Client: What is the target, and where is its site?

Consultant: It is a YCII-related domain-containing protein from Streptomyces, possibly just one domain of it. The site is a face of β-strands with an adjoining loop.

Client: The target sequence is: MRLVYVAMTCKAAKPVTDPEVVNSALRWADHEHGALEHARIHMSRTGACAVLFINSRAPADAQDYCRKLVIQALDGEPALAGWSLSECTPLPSL

The starting binder, a nanobody numbered sequentially along its chain, is: EVQLVESGGGLVQAGGSLRLSCVASGISIDELVVAWYRQPPGNERDWVATIVDDKLMYADSVKGRFTVSRDNAKNTLYLQMNSLEPEDTATYYCWDPLRNIWGQGTLVTVSS

The two are predicted to dock like this:
Amino acid sequence: MRLVYVAMTCKAAKPVTDPEVVNSALRWADHEHGALEHARIHMSRTGACAVLFINSRAPADAQDYCRKLVIQALDGEPALAGWSLSECTPLPSL
Amino acid sequence: EVQLVESGGGLVQAGGSLRLSCVASGISIDELVVAWYRQPPGNERDWVATIVDDKLMYADSVKGRFTVSRDNAKNTLYLQMNSLEPEDTATYYCWDPLRNIWGQGTLVTVSS
Repeated sequence: MRLVYVAMTCKAAKPVTDPEVVNSALRWADHEHGALEHARIHMSRTGACAVLFINSRAPADAQDYCRKLVIQALDGEPALAGWSLSECTPLPSL
Repeated sequence: EVQLVESGGGLVQAGGSLRLSCVASGISIDELVVAWYRQPPGNERDWVATIVDDKLMYADSVKGRFTVSRDNAKNTLYLQMNSLEPEDTATYYCWDPLRNIWGQGTLVTVSS
């Protein structure tokens, strides 16, 4: 199991507050590999952050996989328009 | 202020058991993503186990031997370690990656 921290920011005046919107977008983006075992999502006024739990079905570079996953999820969900990836860090981050 | 404090480490013979504790303060343990990591002497920190949203996940090297649990009333995360092997010798840490908060670590030494 590989863990990756991601942060997403939104400049919209009325940001999404329901973490299921983000979770559904991530699950959709992961459809080809089924590598996202779990996502723990924390919503904020300016976006969200998450810990992504990546199993062995993903390519060897979990950070690169997660970066692409999040970008695709944000592009594929109209409710997340204007959101962007601001951080993608493999864990542990020291 | 959010703090994590590990305890319960010590010297144990191979085949023995220990229970580690991670006590959270300044936040409820059920609001944290808390993972157990370990750092063997001279090596990098490795993921051991996580409990998140009632999902239990374990590294393959500890699966079947280690069990994570929590006690919300005591604001504490536990790592029950059974059938310990010398390769389990490490400093064990609990960690909240969302807040980037580490505990101080607790040393476990498994002798043959």

Consultant: All the structures and binding outcomes here come from calculation, not experiment. Each mutant is compared with the reference, the best binder so far.

Client: What do K55R in CDR2 and P97M and N100R in CDR3 do together?

Consultant: The old residues have no assignable partners, because the starting binder cannot be placed reliably. The predicted effect is positive, and this mutant becomes the reference. Binder Arg55 lies against target His38, Met97 against Leu3 and Val51, and Arg100 against Tyr5 and Leu91, with a salt bridge to Glu87. Hydrophobic contact and charge pairing plausibly anchor it, though the substitutions share the credit.

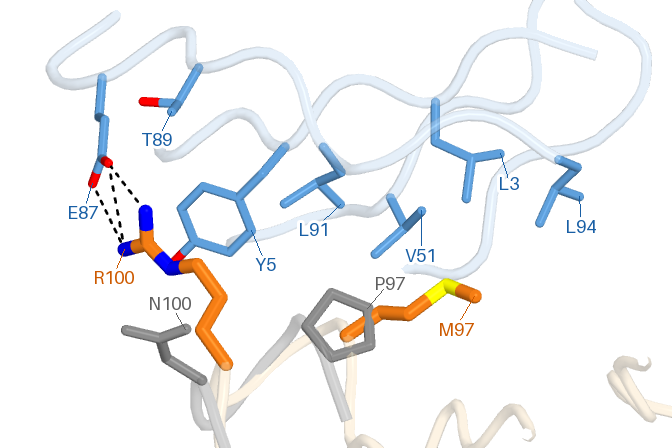
P97M and N100R near target Leu3, Tyr5, Val51 and Glu87, with old side chains gray, new ones orange and target residues blue. The close-ups each come from a single predicted structure, whose polar contacts are dashed; the text goes by what most predictions agree on, which may be fewer bonds.

Client: What about D30S, E31M and L32W in CDR1?

Consultant: Binder Asp30 makes a backbone hydrogen bond to target Arg40, which Glu31 and Leu32 only graze. The calculation disfavors this mutant and finds no dependable placement. Removing two acids near an arginine, or adding bulk, may be responsible.

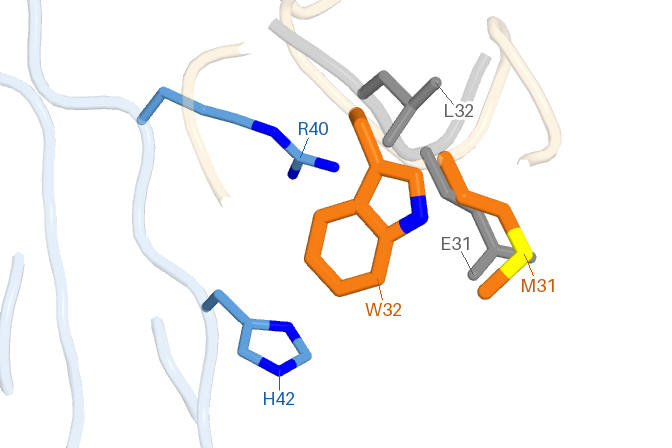
E31M and L32W with target Arg40 and His42.

Client: And R100N alone?

Consultant: That reverts the binder arginine touching target Tyr5, Leu91 and Glu87. The mutant is predicted to bind far more weakly, and its position becomes uncertain. Short, neutral asparagine cannot form the salt bridge, which suggests Arg100 is an anchor.

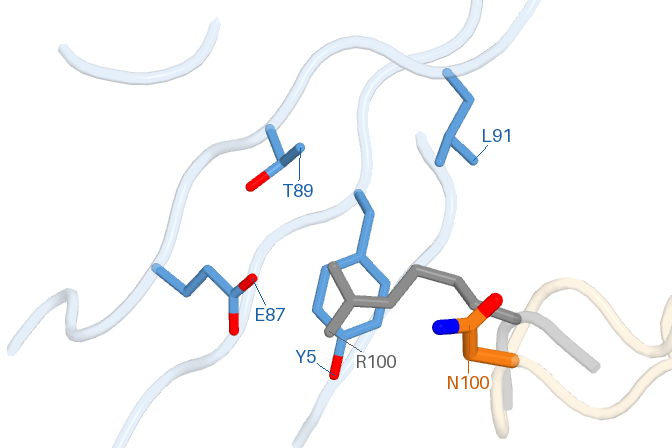
R100N with target Tyr5, Glu87, Thr89 and Leu91.

Client: How does M97V fare?

Consultant: Binder Met97 rests on target Leu3 and Val51. The predicted effect is neutral, so methionine stays. Valine only brushes target Tyr5, Val51 and Leu91. Elsewhere, binder Trp47 gains contact with target Pro92 while binder Tyr37 loses it, among other shifts that may compensate for the shorter side chain.

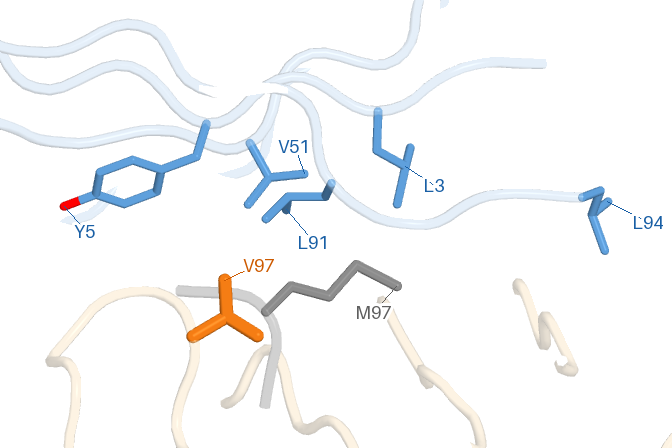
M97V with target Leu3, Tyr5, Val51 and Leu91.

Client: What if D30S is paired with R99L?

Consultant: Binder Asp30 has its backbone bond to target Arg40, while Arg99 has no consistent partner. The modelled interface is about as good as before, and the reference stands. Ser30 keeps the bond and Leu99 meets target His42, but losses elsewhere, including binder Met57 against target Phe53, may offset that gain.

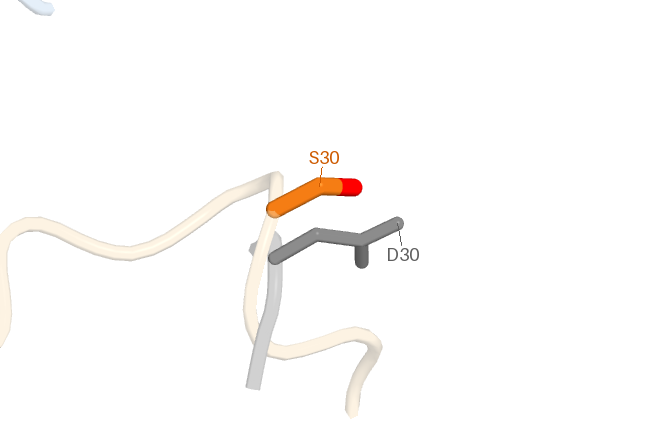
D30S, with no target residue close enough to be drawn.

Client: And M57R with R99F?

Consultant: Binder Met57 touches target Phe53 and Leu94, and Arg99 is still unpartnered. The calculation favors this mutant, making it the reference. Arg57 keeps only Leu94, while Phe99 settles against target His42. Binder Val33 also gains target Val51, and binder Leu98 gains Arg40. An aromatic ring plausibly suits the histidine, but the two substitutions are not separated.

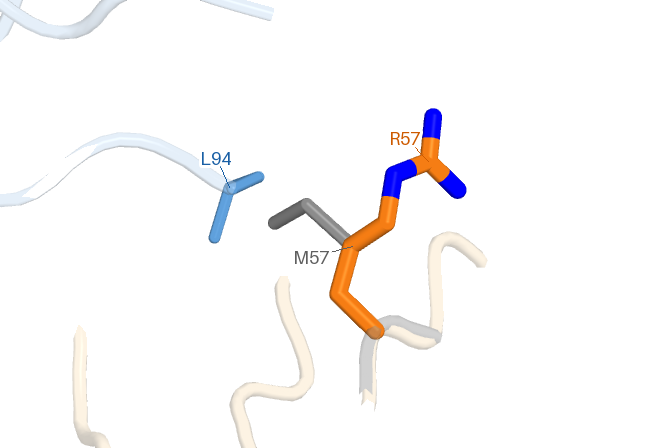
M57R beside target Leu94, with the old binder laid onto the new pose.

Client: What does M97V do in this background?

Consultant: Binder Met97 now spans target Leu3 and Leu91. The predicted effect is strongly negative. Valine touches Tyr5 and Leu91 but misses Leu3, and binder Leu98 loses target Arg40. Perhaps this arrangement depends on methionine's reach, whereas the earlier one could adjust.

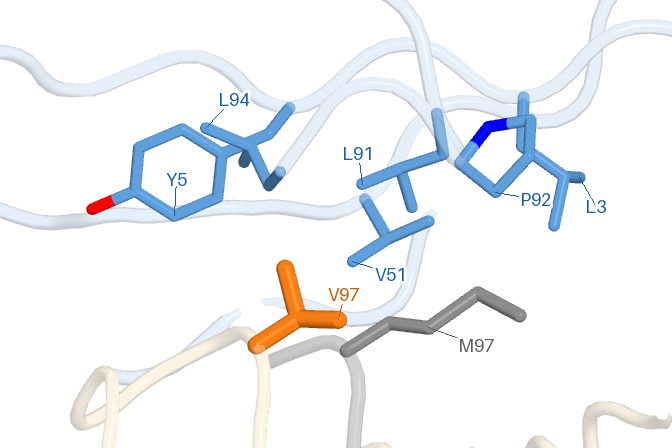
M97V with target Leu3, Tyr5, Val51 and Leu91.

Client: What happens with R55L?

Consultant: In the reference, binder Arg55 forms a salt bridge with target Glu37. Predicted binding is essentially unchanged, and arginine is kept. Leucine leans on target Phe53 instead, apparently trading a charge pair for a comparable hydrophobic contact.

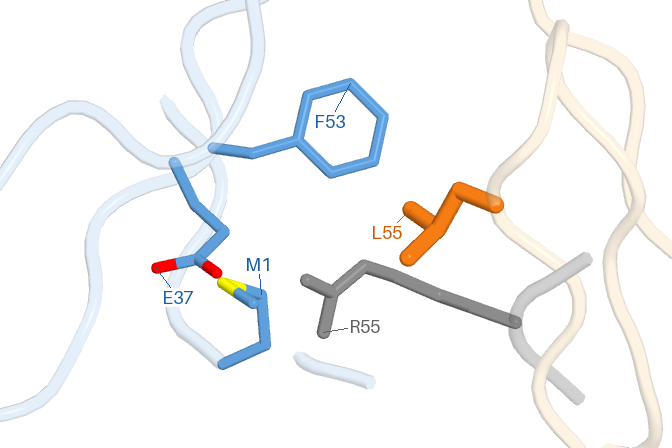
R55L with target Met1, Glu37 and Phe53.

Client: How about E31Y with L98Y?

Consultant: Binder Glu31 skims target Arg40, while Leu98 nestles among Arg40, His42, Cys49, Ala50 and Val51. The modelled interface deteriorates sharply, leaving no reliable arrangement. Tyrosine may be too large for the space at 98, although E31Y could contribute.

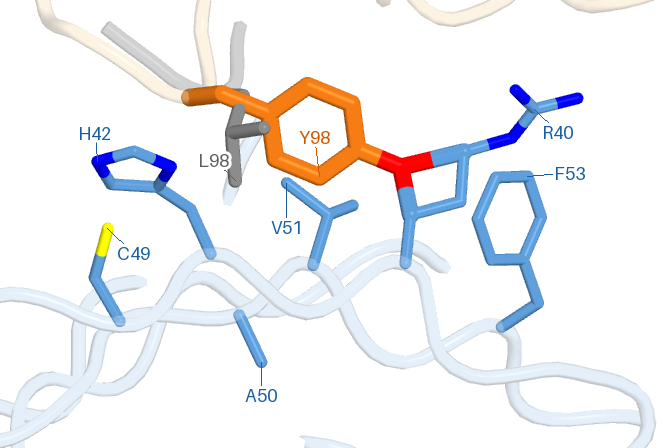
L98Y with target Arg40, His42, Cys49, Ala50 and Val51.

Client: What does R100H do?

Consultant: Binder Arg100 lies along target Tyr5 and pairs with Glu87. This mutant is predicted to bind more weakly. Histidine retains Tyr5 but loses the salt bridge, probably because it is shorter and mostly uncharged.

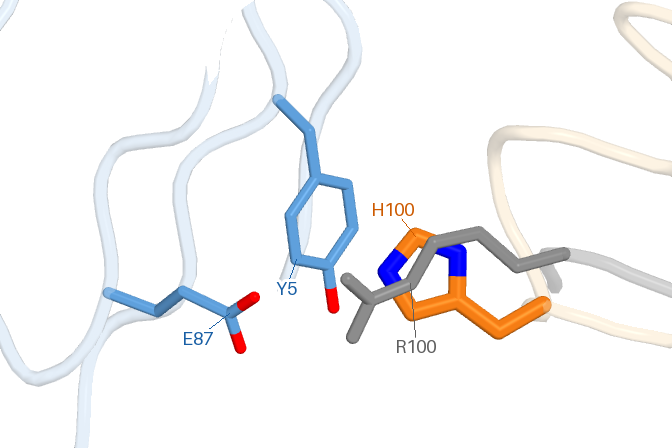
R100H with target Tyr5 and Glu87.

Client: And L98M?

Consultant: Binder Leu98 occupies that niche between target Arg40, His42, Cys49, Ala50 and Val51. The predicted effect is negative. Methionine keeps all but Ala50, and binder Val33 loses target Val51. Leucine's branched shape seems to matter beyond hydrophobicity alone.

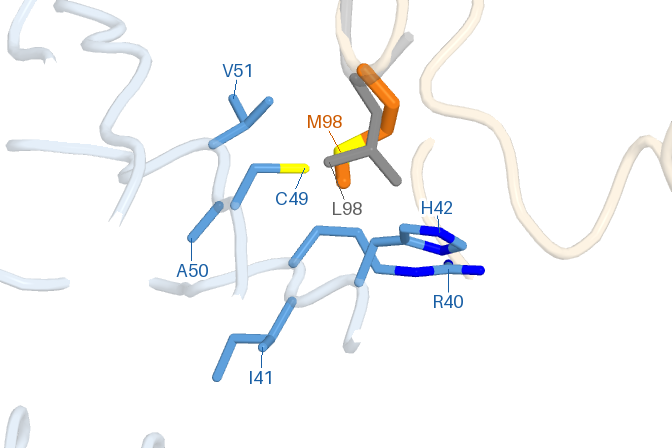
L98M with target Arg40, His42, Cys49, Ala50 and Val51.

Client: What of L32E, D53I and R100G together?

Consultant: Target Arg40 has a backbone hydrogen bond with binder Leu32 and a salt bridge with binder Asp53, while Arg100 holds target Tyr5 and Glu87. The combination is disfavored by the calculation. Glu32 takes over the Arg40 salt bridge and Ile53 meets target His38, but Gly100 has no lasting contact. Losing Arg100 is a likely cost, given the other substitutions there, though it is not isolated here.

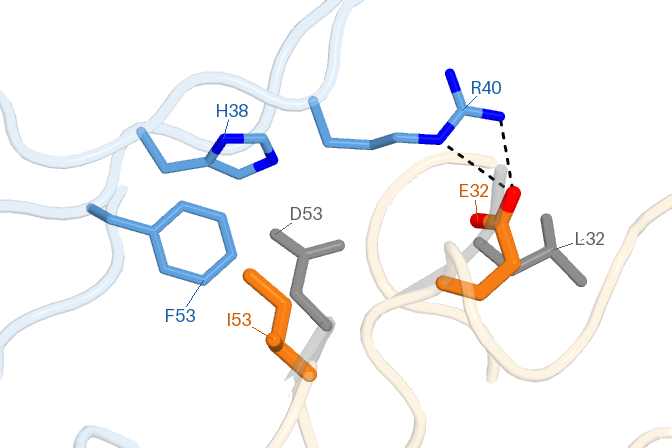
D53I and L32E with target His38, Arg40 and Phe53.

Client: And R55K, M97P and F99L?

Consultant: The old binder residues contact target Glu37, the Leu3 and Leu91 pair, and His42, respectively. The modelled interface deteriorates. Lys55 finds no stable partner, Pro97 touches Val51 and Leu91 but not Leu3, and Leu99 keeps His42. Losing Leu3 may matter again, but any of the three could contribute.

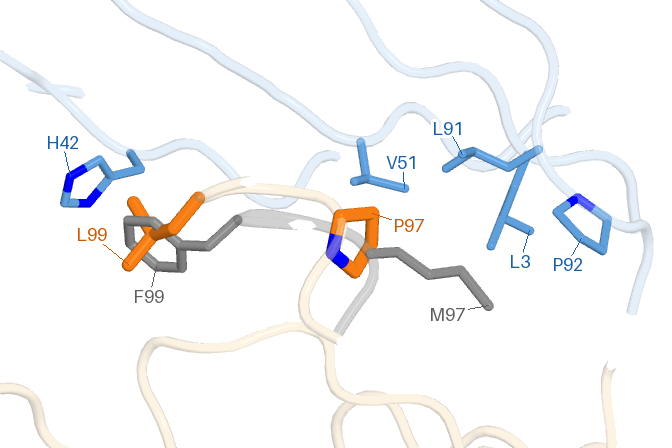
M97P and F99L with target Leu3, His42, Val51 and Leu91.

Client: What about a charge reversal, R57D?

Consultant: Binder Arg57 rests against target Leu94. The calculation shows no real preference, so arginine remains. Aspartate hardly reaches Leu94, suggesting that neither this contact nor the charge counts for much.

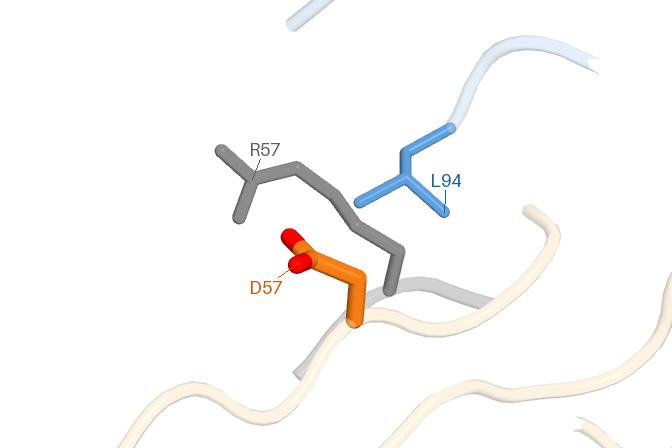
R57D with target Leu94.

Client: How does V52W fare?

Consultant: Binder Val52, in CDR2, touches only target Phe53. The mutant is predicted to bind more tightly and becomes the reference. Tryptophan covers target His38, Phe53 and Leu94, although binder Tyr37 loses target Pro92. The broad ring probably fills surface that valine leaves open.

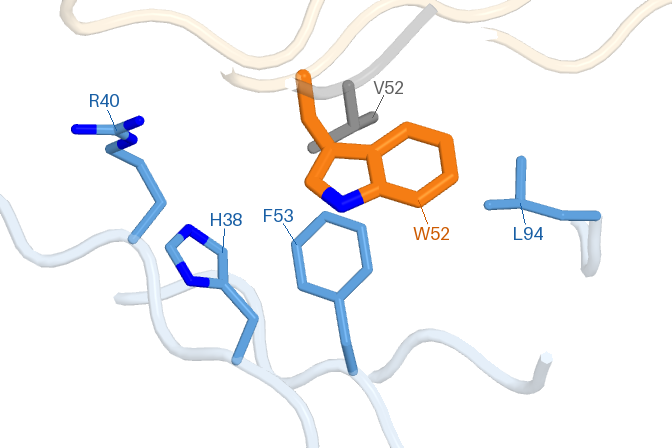
V52W with target His38, Arg40, Phe53 and Leu94.

Client: And M97V with that tryptophan in place?

Consultant: Binder Met97 still bridges target Leu3 and Leu91. The calculation strongly disfavors the mutant and can no longer dock it with confidence. The tryptophan apparently cannot make up for the shorter side chain.

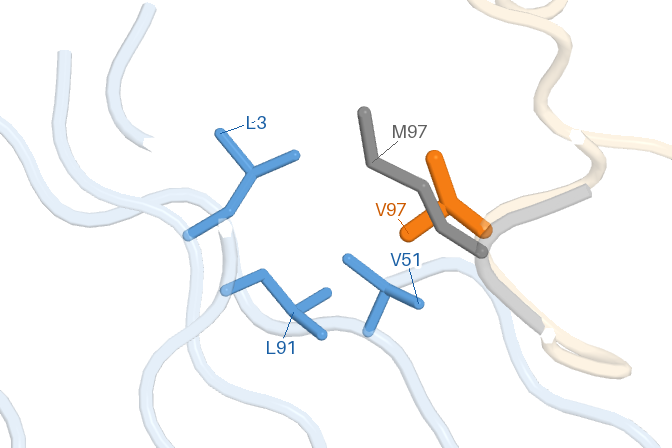
M97V with target Leu3, Val51 and Leu91.

Client: Which design is best overall?

Consultant: The one carrying V52W, K55R, M57R, P97M, R99F and N100R. It is predicted to bind far more tightly than the start, with moderate confidence in the modelled interface. Its sequence is: EVQLVESGGGLVQAGGSLRLSCVASGISIDELVVAWYRQPPGNERDWVATIWDDRLRYADSVKGRFTVSRDNAKNTLYLQMNSLEPEDTATYYCWDMLFRIWGQGTLVTVSS

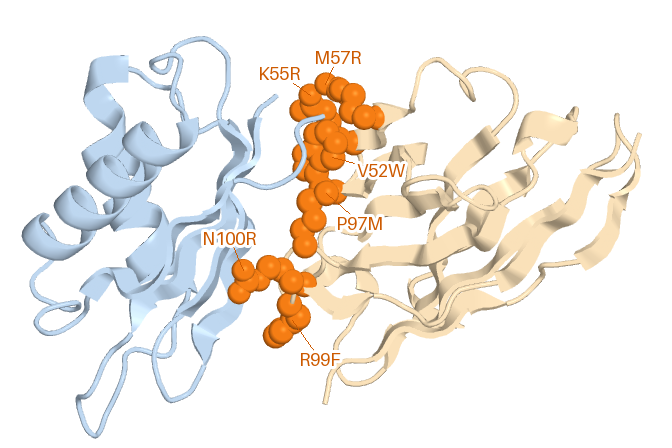
The whole final complex, target pale blue and binder pale orange, with side chains that differ from the start as orange spheres.

Client: So what does this target want from a binder?

Consultant: The predictions favor a largely hydrophobic CDR3 with a charged anchor. On the binder, that means a long methionine at 97 reaching target Leu3 and Leu91, a branched leucine at 98 between target Arg40 and Val51, and arginine at 100 for target Tyr5 and Glu87. Binder Phe99 covers target His42, though its own benefit is less certain.

In CDR2, they favor a large aromatic at 52 across target His38, Phe53 and Leu94, beside binder Asp53, which pairs with target Arg40. Binder Val33, Thr50 and Trp95 add supporting contacts, while positions 55 and 57 tolerate some variety.

The predictions argue against shortening 97 in the final background, replacing the leucine at 98, or giving up the positive charge at 100. Bulky substitutions at binder 31 and 32 also look risky, though they appear only in combinations.